# Nanobody variants against a Bacteroidota CoA-binding protein

Target, a CoA-binding protein from Bacteroidota: MKIIPTVVLGVSRNPERFANQAVKALINYGHPVYAVGKEDFIWDGTEVHSTWDKVFDVHTVTIYLRPELQKVHQEKILSIKPQRIIFNPGTFNPQLAEAALEAGIEVLEECTLVMLSSGQF

Starting nanobody, numbered sequentially along the chain: EVQLVESGGGLVKPGGSLRLSCAASGFTFSSYSMAWFRQAPGKEREFVSAIIGSGVTHYADSVKGRFTISRDNAKNSLYLQMNSLRAEDTAVYYCAAKSDRRWRVTVLENYDYWGQGTLVTVSS

Predicted starting complex, target first:
Amino acid sequence: MKIIPTVVLGVSRNPERFANQAVKALINYGHPVYAVGKEDFIWDGTEVHSTWDKVFDVHTVTIYLRPELQKVHQEKILSIKPQRIIFNPGTFNPQLAEAALEAGIEVLEECTLVMLSSGQF
Amino acid sequence: EVQLVESGGGLVKPGGSLRLSCAASGFTFSSYSMAWFRQAPGKEREFVSAIIGSGVTHYADSVKGRFTISRDNAKNSLYLQMNSLRAEDTAVYYCAAKSDRRWRVTVLENYDYWGQGTLVTVSS
């Protein structure tokens, strides 16, 4: 089974948000998770950080933020040089996607939860 | 060389209080998540509480509202204030330190360094 260290961008205190569900699902499938959100807290035993300073050796960034909220993260996302970025429904950002493709990063518009449950992650 | 040394354990009656301490050395204390785990006789070691470098805390449901974790980064010390103690709190309490490579605070395997433990007995 392949282990895919993953950043989940957009984690909040609300357990019903898809970002939060993705954190649980990624952990259940055995993937290391870096949860990034607006504030620092611990959610269901997982650290959530408002900065990228402790993110290392990341394969995938999966995005649960509206495009306009992604702008402040774009430089950090590109600087960690993930192998791929997944834009979940409602999150596609043409500017980030274009910059990612120019940097050799794979870009997907997919539902991470569906990818996990279908074996496509 | 990393060391974590617990103290403050002892015998206390139900409803009583104890304060545990953990003195840390050999690593940059402020950059580590710190936690208390406990192990009752015949049981597996279980998560009690964690506090990350910024001061954010997390508690097992069984201790919420009764236990308070805290840290003093200037003194490289971790504390656990235990109030309203019950017989089921009887256990050896372990101090543990986790680097920022893993972000799950409740998983034993994520902790790099462990103390020797201090015994807490809650009994009439």

All structures and binding outcomes here are computed predictions, not laboratory measurements.

## CDR3 side chains

Trial 1 changes binder Asp100 to Trp and Thr106 to His. Asp100 rests against target Lys54, and Thr106 grazes target Gly45. With these mutations, predicted binding gets worse than that of the starting design, which remains the baseline. Trp100 contacts target Lys54 and Phe56, and His106 sits against Gly45. The added contact does not explain the decline, and neither mutation can be singled out.

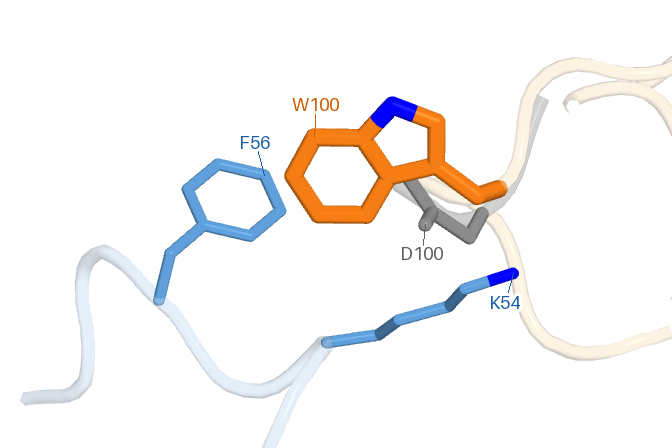
Binder Asp100 to Trp beside target Lys54 and Phe56, with the old side chain gray, the new one orange and target residues blue. In every panel, a dashed line is a polar contact in that particular model; the text goes by what most predictions agree on, which may be fewer bonds.

Trial 2 changes binder Val105 to Thr and Thr106 to Leu. Val105 lies against target Ile42, Gly45 and Glu47 and shares a backbone hydrogen bond with Gly45, which Thr106 only brushes. With both installed, the nanobody is predicted to be a far inferior binder. Thr105 keeps the backbone bond and the Glu47 contact and adds a hydrogen bond to the Gly45 backbone, but loses Ile42. Leu106 meets Gly45, while binder His58 leaves it. A polar hydroxyl may be a poor substitute for a methyl beside the hydrophobic Ile42, although Leu106 could also contribute.

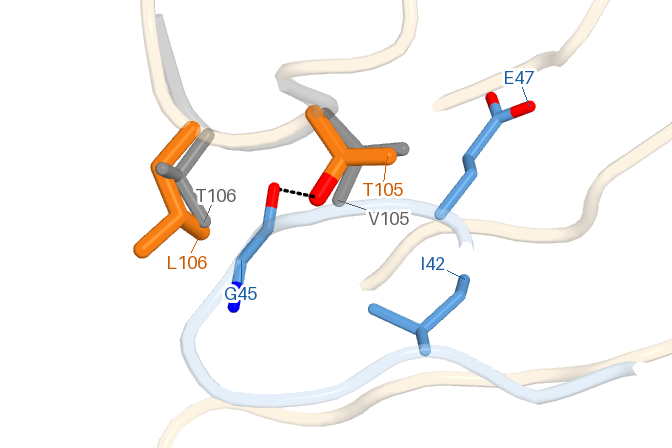
Binder Val105 to Thr and Thr106 to Leu, with target Ile42, Gly45 and Glu47.

Trial 3 changes binder Arg101 to Met and Trp103 to Ile. Arg101 lightly touches target Tyr34, Phe56 and Asp57. Trp103 spreads across target Tyr34, Ala35, Glu47, His49, Lys54 and Val55, with a backbone hydrogen bond to Glu47. In the prediction, this variant underperforms the baseline. Met101 contacts Tyr34, His49 and Lys54, but Ile103 finds no lasting partner, and the nanobody shifts. Binder Ile52 gains target Ile42, and binder Arg102 gains target Pro32 and Val33, while binder His58 and Asp100 lose target Gly45 and Lys54, respectively. The new contacts apparently do not make up for those given up.

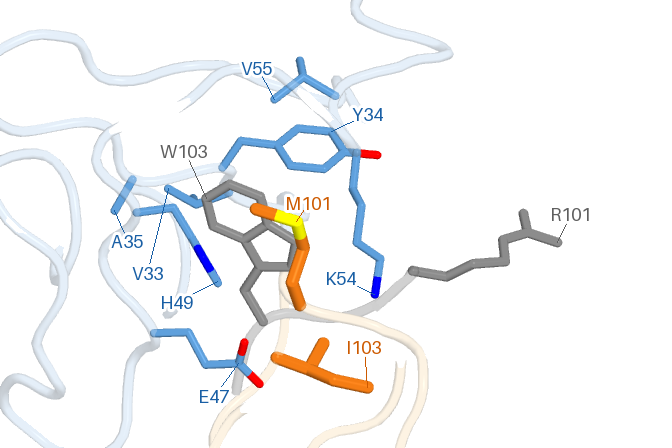
Binder Trp103 to Ile and Arg101 to Met, with target residues including Tyr34, Glu47, His49 and Lys54.

## CDR2 and the middle of CDR3

Trial 4 changes binder Thr57 to Arg and Arg102 to Lys. The original residues only skim target Ile42 and Glu47, respectively. Predicted binding stays about where it was, and the baseline is kept. The replacements make the same faint contacts, which suggests that neither side chain contributes much in this pose.

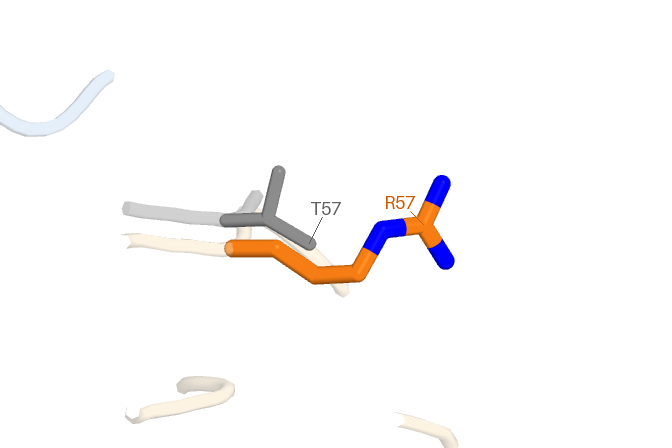
Binder Thr57 to Arg, with no target residue close enough to be drawn.

Trial 5 changes binder Val56 to Thr and Arg101 to Gln. Val56 sits against target Asp40, Phe41 and Ile42, while Arg101 brushes target Tyr34, Phe56 and Asp57. The resulting nanobody is expected to be a much poorer binder. Thr56 keeps Phe41 and Ile42 but loses Asp40, and Gln101 grazes only Tyr34. Binder Ile52 also comes against Phe41 and Ile42. The cost could come from placing a hydroxyl on a hydrophobic patch, from removing a positive charge near Asp57, or from both.

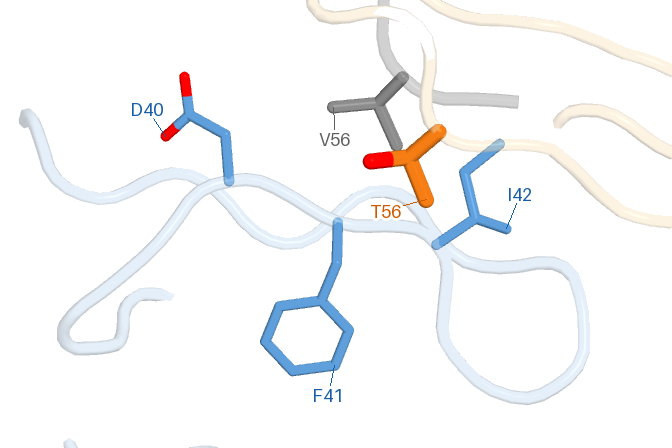
Binder Val56 to Thr, with target Asp40, Phe41 and Ile42.

## Around target Glu47

Trial 6 changes binder Lys98, which forms a salt bridge with target Glu47, to Tyr. With Tyr98 in place, the modelled binder falls far short of the baseline. The tyrosine hydrogen-bonds to Glu47, but binder Ser33 loses its own hydrogen bond to that residue. A neutral hydroxyl on a bulky ring probably cannot replace a positive charge next to the carboxylate.

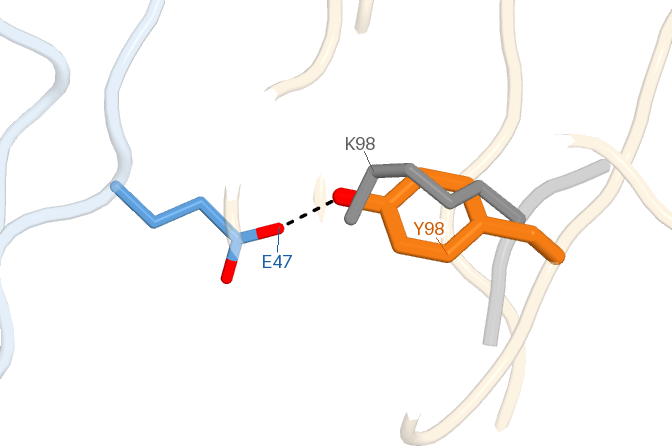
Binder Lys98 to Tyr, with target Glu47.

Trial 7 changes binder Lys98 to Leu, again replacing the salt-bridge partner of target Glu47. Here, computed binding gets much worse. Leu98 makes no stable contact with the target, and binder Asp100 loses target Lys54. Leucine offers a carboxylate neither a charge nor a hydrogen bond, so the missing salt bridge is the likely link with the tyrosine result.

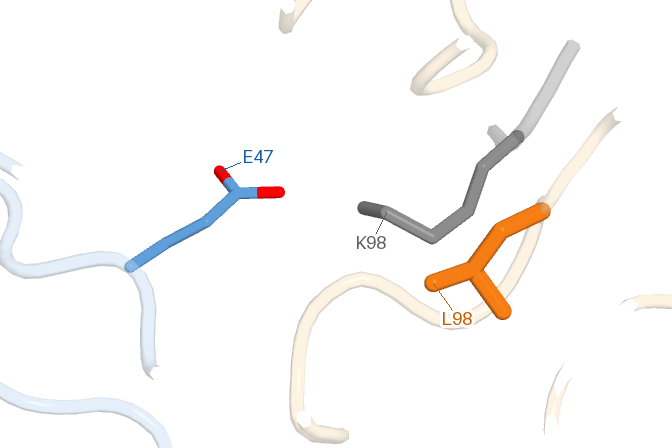
Binder Lys98 to Leu, with target Glu47.

## Along the target stretch from Ile42 to Glu47

Trial 8 changes binder His58 to Asp. This CDR2 histidine lies against target Ile42 and Gly45. With Asp58 installed, the nanobody is predicted to be a superior binder, and it becomes the baseline. The aspartate keeps Ile42 and gives up Gly45. Its smaller size or negative charge may suit the site, but the contacts alone do not explain the gain.

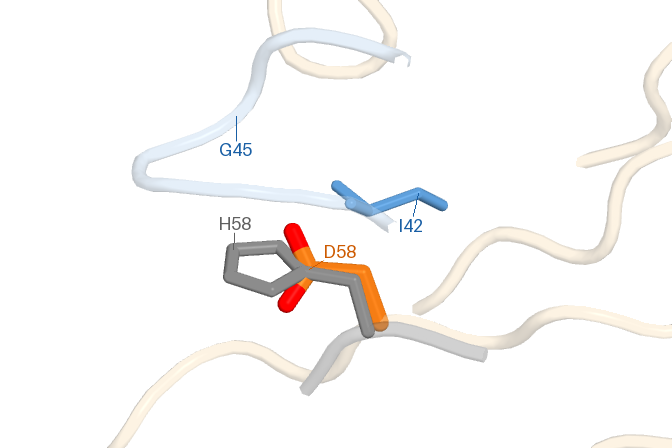
Binder His58 to Asp, with target Ile42 and Gly45.

Trial 9 changes binder Asp100 to Arg and Arg104 to Asn. Asp100 contacts target Lys54. Arg104 reaches Ile27 on a target helix and hydrogen-bonds to target Thr46 and the backbone of target Asp44. The variant is predicted to trail the baseline by a wide margin. Arg100 hardly meets Lys54 and Asn104 contacts only target Gly45, although binder Ile52 gains target Ile42. Asparagine is probably too short to reach the old partners, and Arg100 may be repelled by Lys54. The trial does not separate these effects.

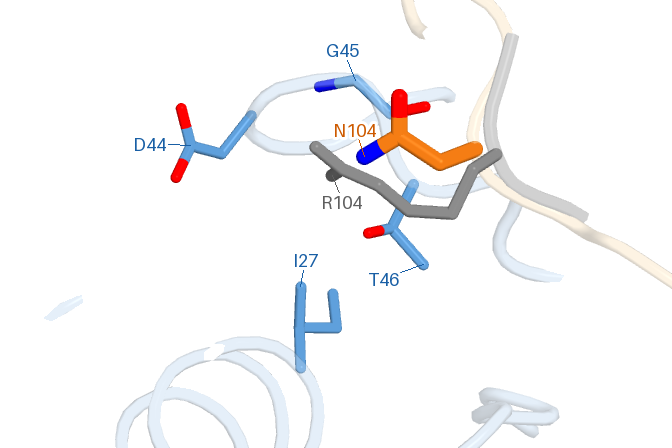
Binder Arg104 to Asn, with target Ile27, Asp44, Gly45 and Thr46.

Trial 10 changes binder Lys98 to Arg and Thr106 to Glu. Lys98 pairs with target Glu47, and Thr106 skims target Gly45. For this combination, modelled binding gets worse. Arg98 preserves the salt bridge, and Glu106 settles against Gly45. The broader arginine head may fit less well, or Glu106 may be unwelcome along a target stretch that already carries the acidic Asp44 and Glu47.

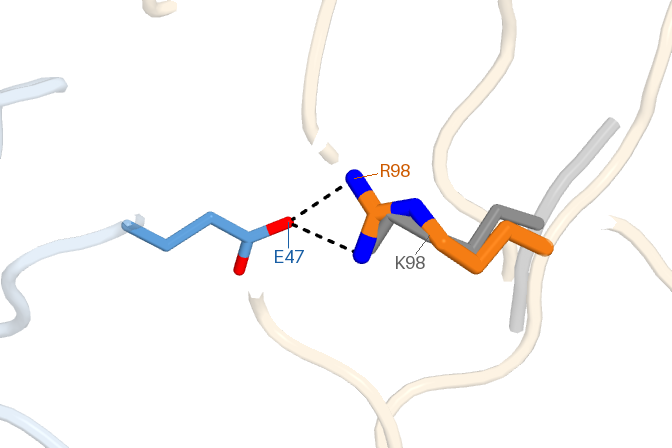
Binder Lys98 to Arg, with target Glu47.

Trial 11 changes binder Asp58, which rests on target Ile42, to Asn. This nanobody is expected to be an inferior binder, so Asp58 stays. Asn58 contacts Ile42 too and is nearly the same size, but it is neutral. Since aspartate is favored over both histidine and asparagine, its charge seems to matter more than size alone, though no charged partner appears among its contacts.

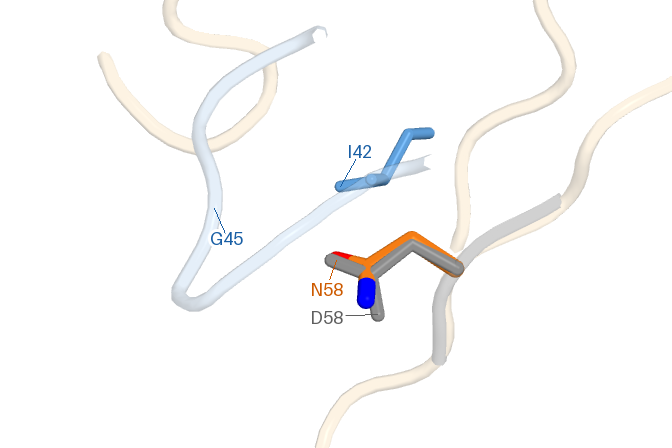
Binder Asp58 to Asn, with target Ile42 and Gly45.

## The central residues of CDR3

Trial 12 changes binder Asp100 to Arg and Trp103 to Tyr. Asp100 touches target Lys54, and Trp103 covers target Tyr34, Ala35, Glu47, His49, Lys54 and Val55. With both in place, the binder is predicted to greatly underperform the baseline. Tyr103 loses Val55 but keeps the other contacts, including the backbone bond to Glu47, and adds a hydrogen bond to the Lys54 backbone. Arg100 only grazes target Lys54 and Phe56. Binder Ile52 gains target Ile42, and binder Lys98 lies more snugly against Glu47. Repulsion between Arg100 and Lys54 is plausible, but this pair alone cannot show which mutation is responsible.

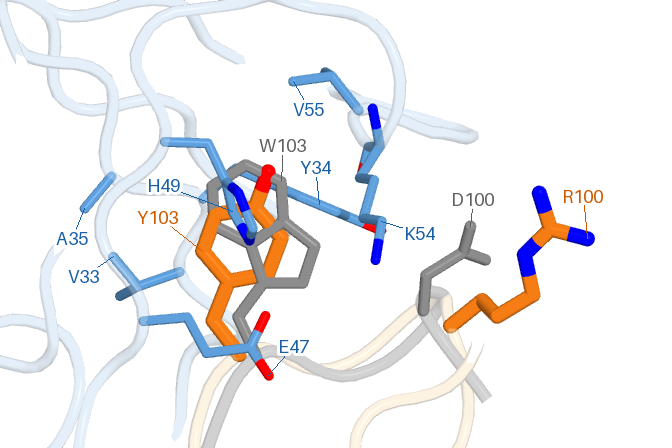
Binder Trp103 to Tyr and Asp100 to Arg, with target residues including Tyr34, Glu47, His49, Lys54 and Val55.

Trial 13 changes binder Arg104 to Phe. The arginine touches target Ile27 and hydrogen-bonds to target Thr46 and the Asp44 backbone. Predicted binding gets worse. Phe104 lies against target Gly45 and Thr46, without the hydrogen bonds or the reach to Ile27. The position seems to favor a long hydrogen-bond donor, which also fits the earlier asparagine variant.

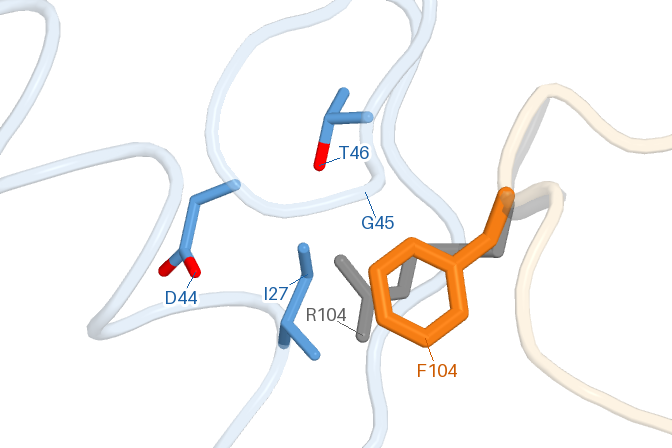
Binder Arg104 to Phe, with target Ile27, Asp44, Gly45 and Thr46.

Trial 14 changes binder Arg101 to Gly. In the current baseline, this arginine leans on target Phe56. With glycine installed, the nanobody is computed to be a far weaker binder. Gly101 has only glancing contact with target Tyr34 and Phe56. The drop is large for the contact lost, so the missing positive charge or a more flexible CDR3 may also play a part.

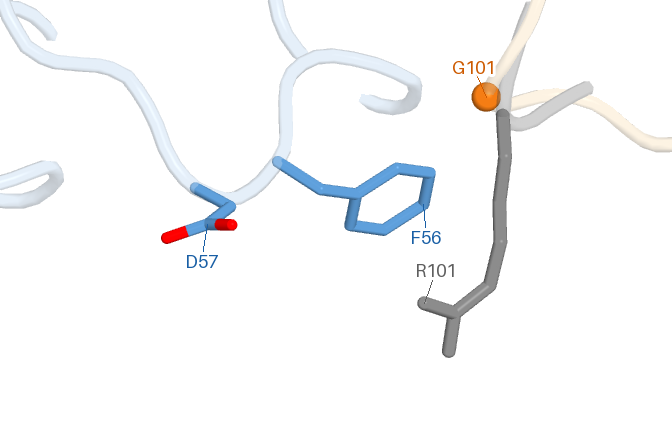
Binder Arg101 to Gly, with target Phe56 and Asp57.

## Binder loops near target Glu47 and Lys54

Trial 15 changes binder Ser33 to Gly in CDR1 and Gly53 to Thr in CDR2. Ser33 hydrogen-bonds to target Glu47, while Gly53 has no consistent target contact. With this pair in place, the nanobody is predicted to outbind the baseline, and both mutations are carried forward alongside Asp58. Neither new residue holds a contact with the target, so the contacts leave the gain unexplained. An effect on loop shape is possible, and either mutation could be behind it.

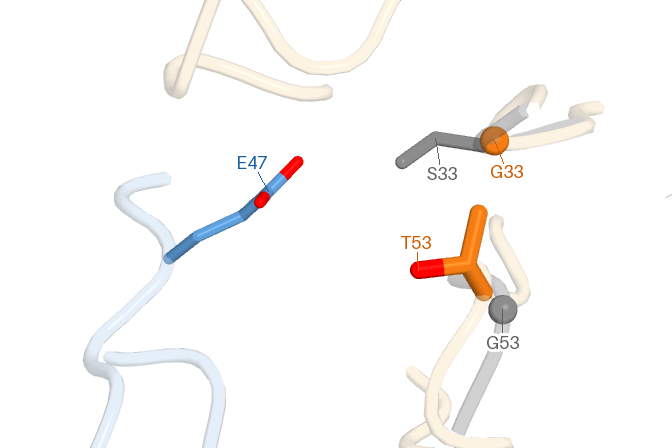
Binder Ser33 to Gly and Gly53 to Thr, with target Glu47.

Trial 16 changes binder Lys98 to Tyr and Thr106 to Leu. Lys98 still forms its salt bridge with target Glu47, and Thr106 still brushes target Gly45. Modelled binding gets much worse. Tyr98 hydrogen-bonds to Glu47, Leu106 rests on Gly45, and binder Val105 loses its contact with Glu47. Tyr98 alone carries a large penalty in trial 6, so the lost salt bridge is the likeliest cause, though a cost from Leu106 is not excluded.

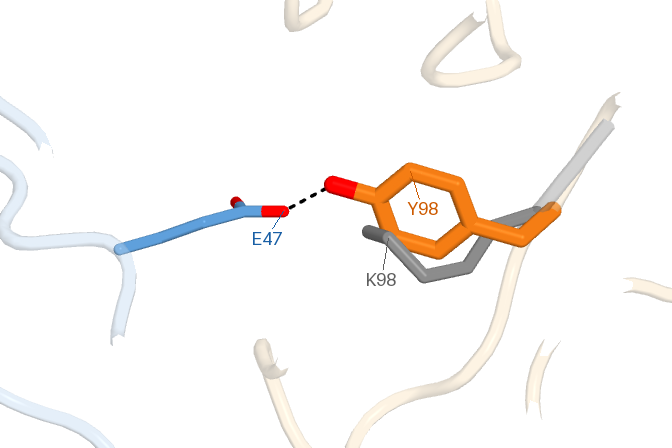
Binder Lys98 to Tyr, shown beside target Glu47.

Trial 17 changes binder Trp103 to Tyr, this time alone. Trp103 still spans target Tyr34, Ala35, Glu47, His49, Lys54 and Val55, with its backbone bond to Glu47. With Tyr103 installed, the nanobody is predicted to be a better binder, and the mutation is kept. The nanobody repositions, leaving Tyr103 against target Pro32. Binder Ser31 gains a backbone hydrogen bond to target Lys54, binder Ser54 meets target Asp40, and binder Arg101 meets target Tyr34. Binder Asp100 loses its contact and salt bridge with target Lys54, and binder Val105 leaves target Ile42.

The benefit probably comes from the rearranged interface as a whole. The same tyrosine stays in the tryptophan's site in trial 12, where binder positions 33, 53 and 100 differ, so its effect may depend on those residues.

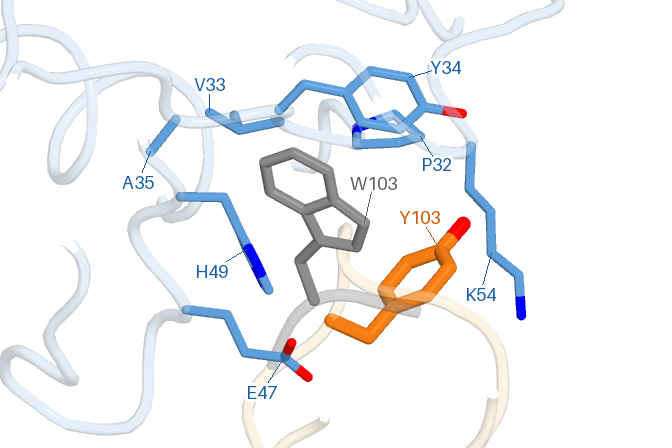
Binder Trp103 to Tyr, with target residues including Pro32, Tyr34, Glu47, His49 and Lys54.

## The whole interface

The best design carries Ser33 to Gly, Gly53 to Thr, His58 to Asp and Trp103 to Tyr. It is predicted to bind far better than the starting nanobody, and its interface is modelled with confidence.

Final sequence: EVQLVESGGGLVKPGGSLRLSCAASGFTFSSYGMAWFRQAPGKEREFVSAIITSGVTDYADSVKGRFTISRDNAKNSLYLQMNSLRAEDTAVYYCAAKSDRRYRVTVLENYDYWGQGTLVTVSS

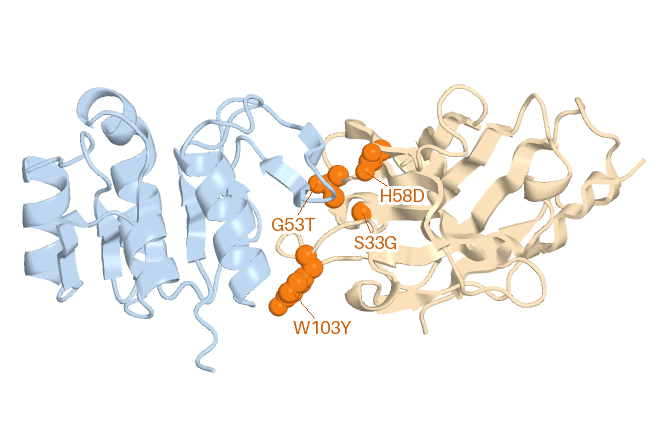
The whole final complex, with the target pale blue, the binder pale orange and side chains that differ from the start as orange spheres.

The predictions favor a binder that grips this target mainly through CDR3, with positive side chains at particular sites. The clearest preference is for binder Lys98, salt-bridged to target Glu47. Binder Arg101 finishes against target Tyr34 and His49, hydrogen-bonding to the target backbone at Ala35, Thr51 and Asp53. Binder Arg104 contacts target Ile27 and Gly45 and holds target Asp44 through a salt bridge and a hydrogen bond to its backbone. Between them, binder Arg102 covers target Pro32, Val33 and Tyr34, and tyrosine is favored at binder position 103 in this setting.

Hydrophobic side chains appear to suit the target stretch from Asp40 to Glu47, which binder Ile52, Val56 and Val105 cover, with Val105 also bonded backbone to backbone with target Gly45. Around them, the predictions favor binder Asp58 and the pairing of Gly33 with Thr53.

In the binder, the predictions argue against neutral residues at 98, glycine at 101 and phenylalanine at 104. Threonine at 56 or 105, arginine or tryptophan at 100, isoleucine at 103, asparagine at 104 and larger residues at 106 also look unfavorable, though that evidence comes only from paired mutations.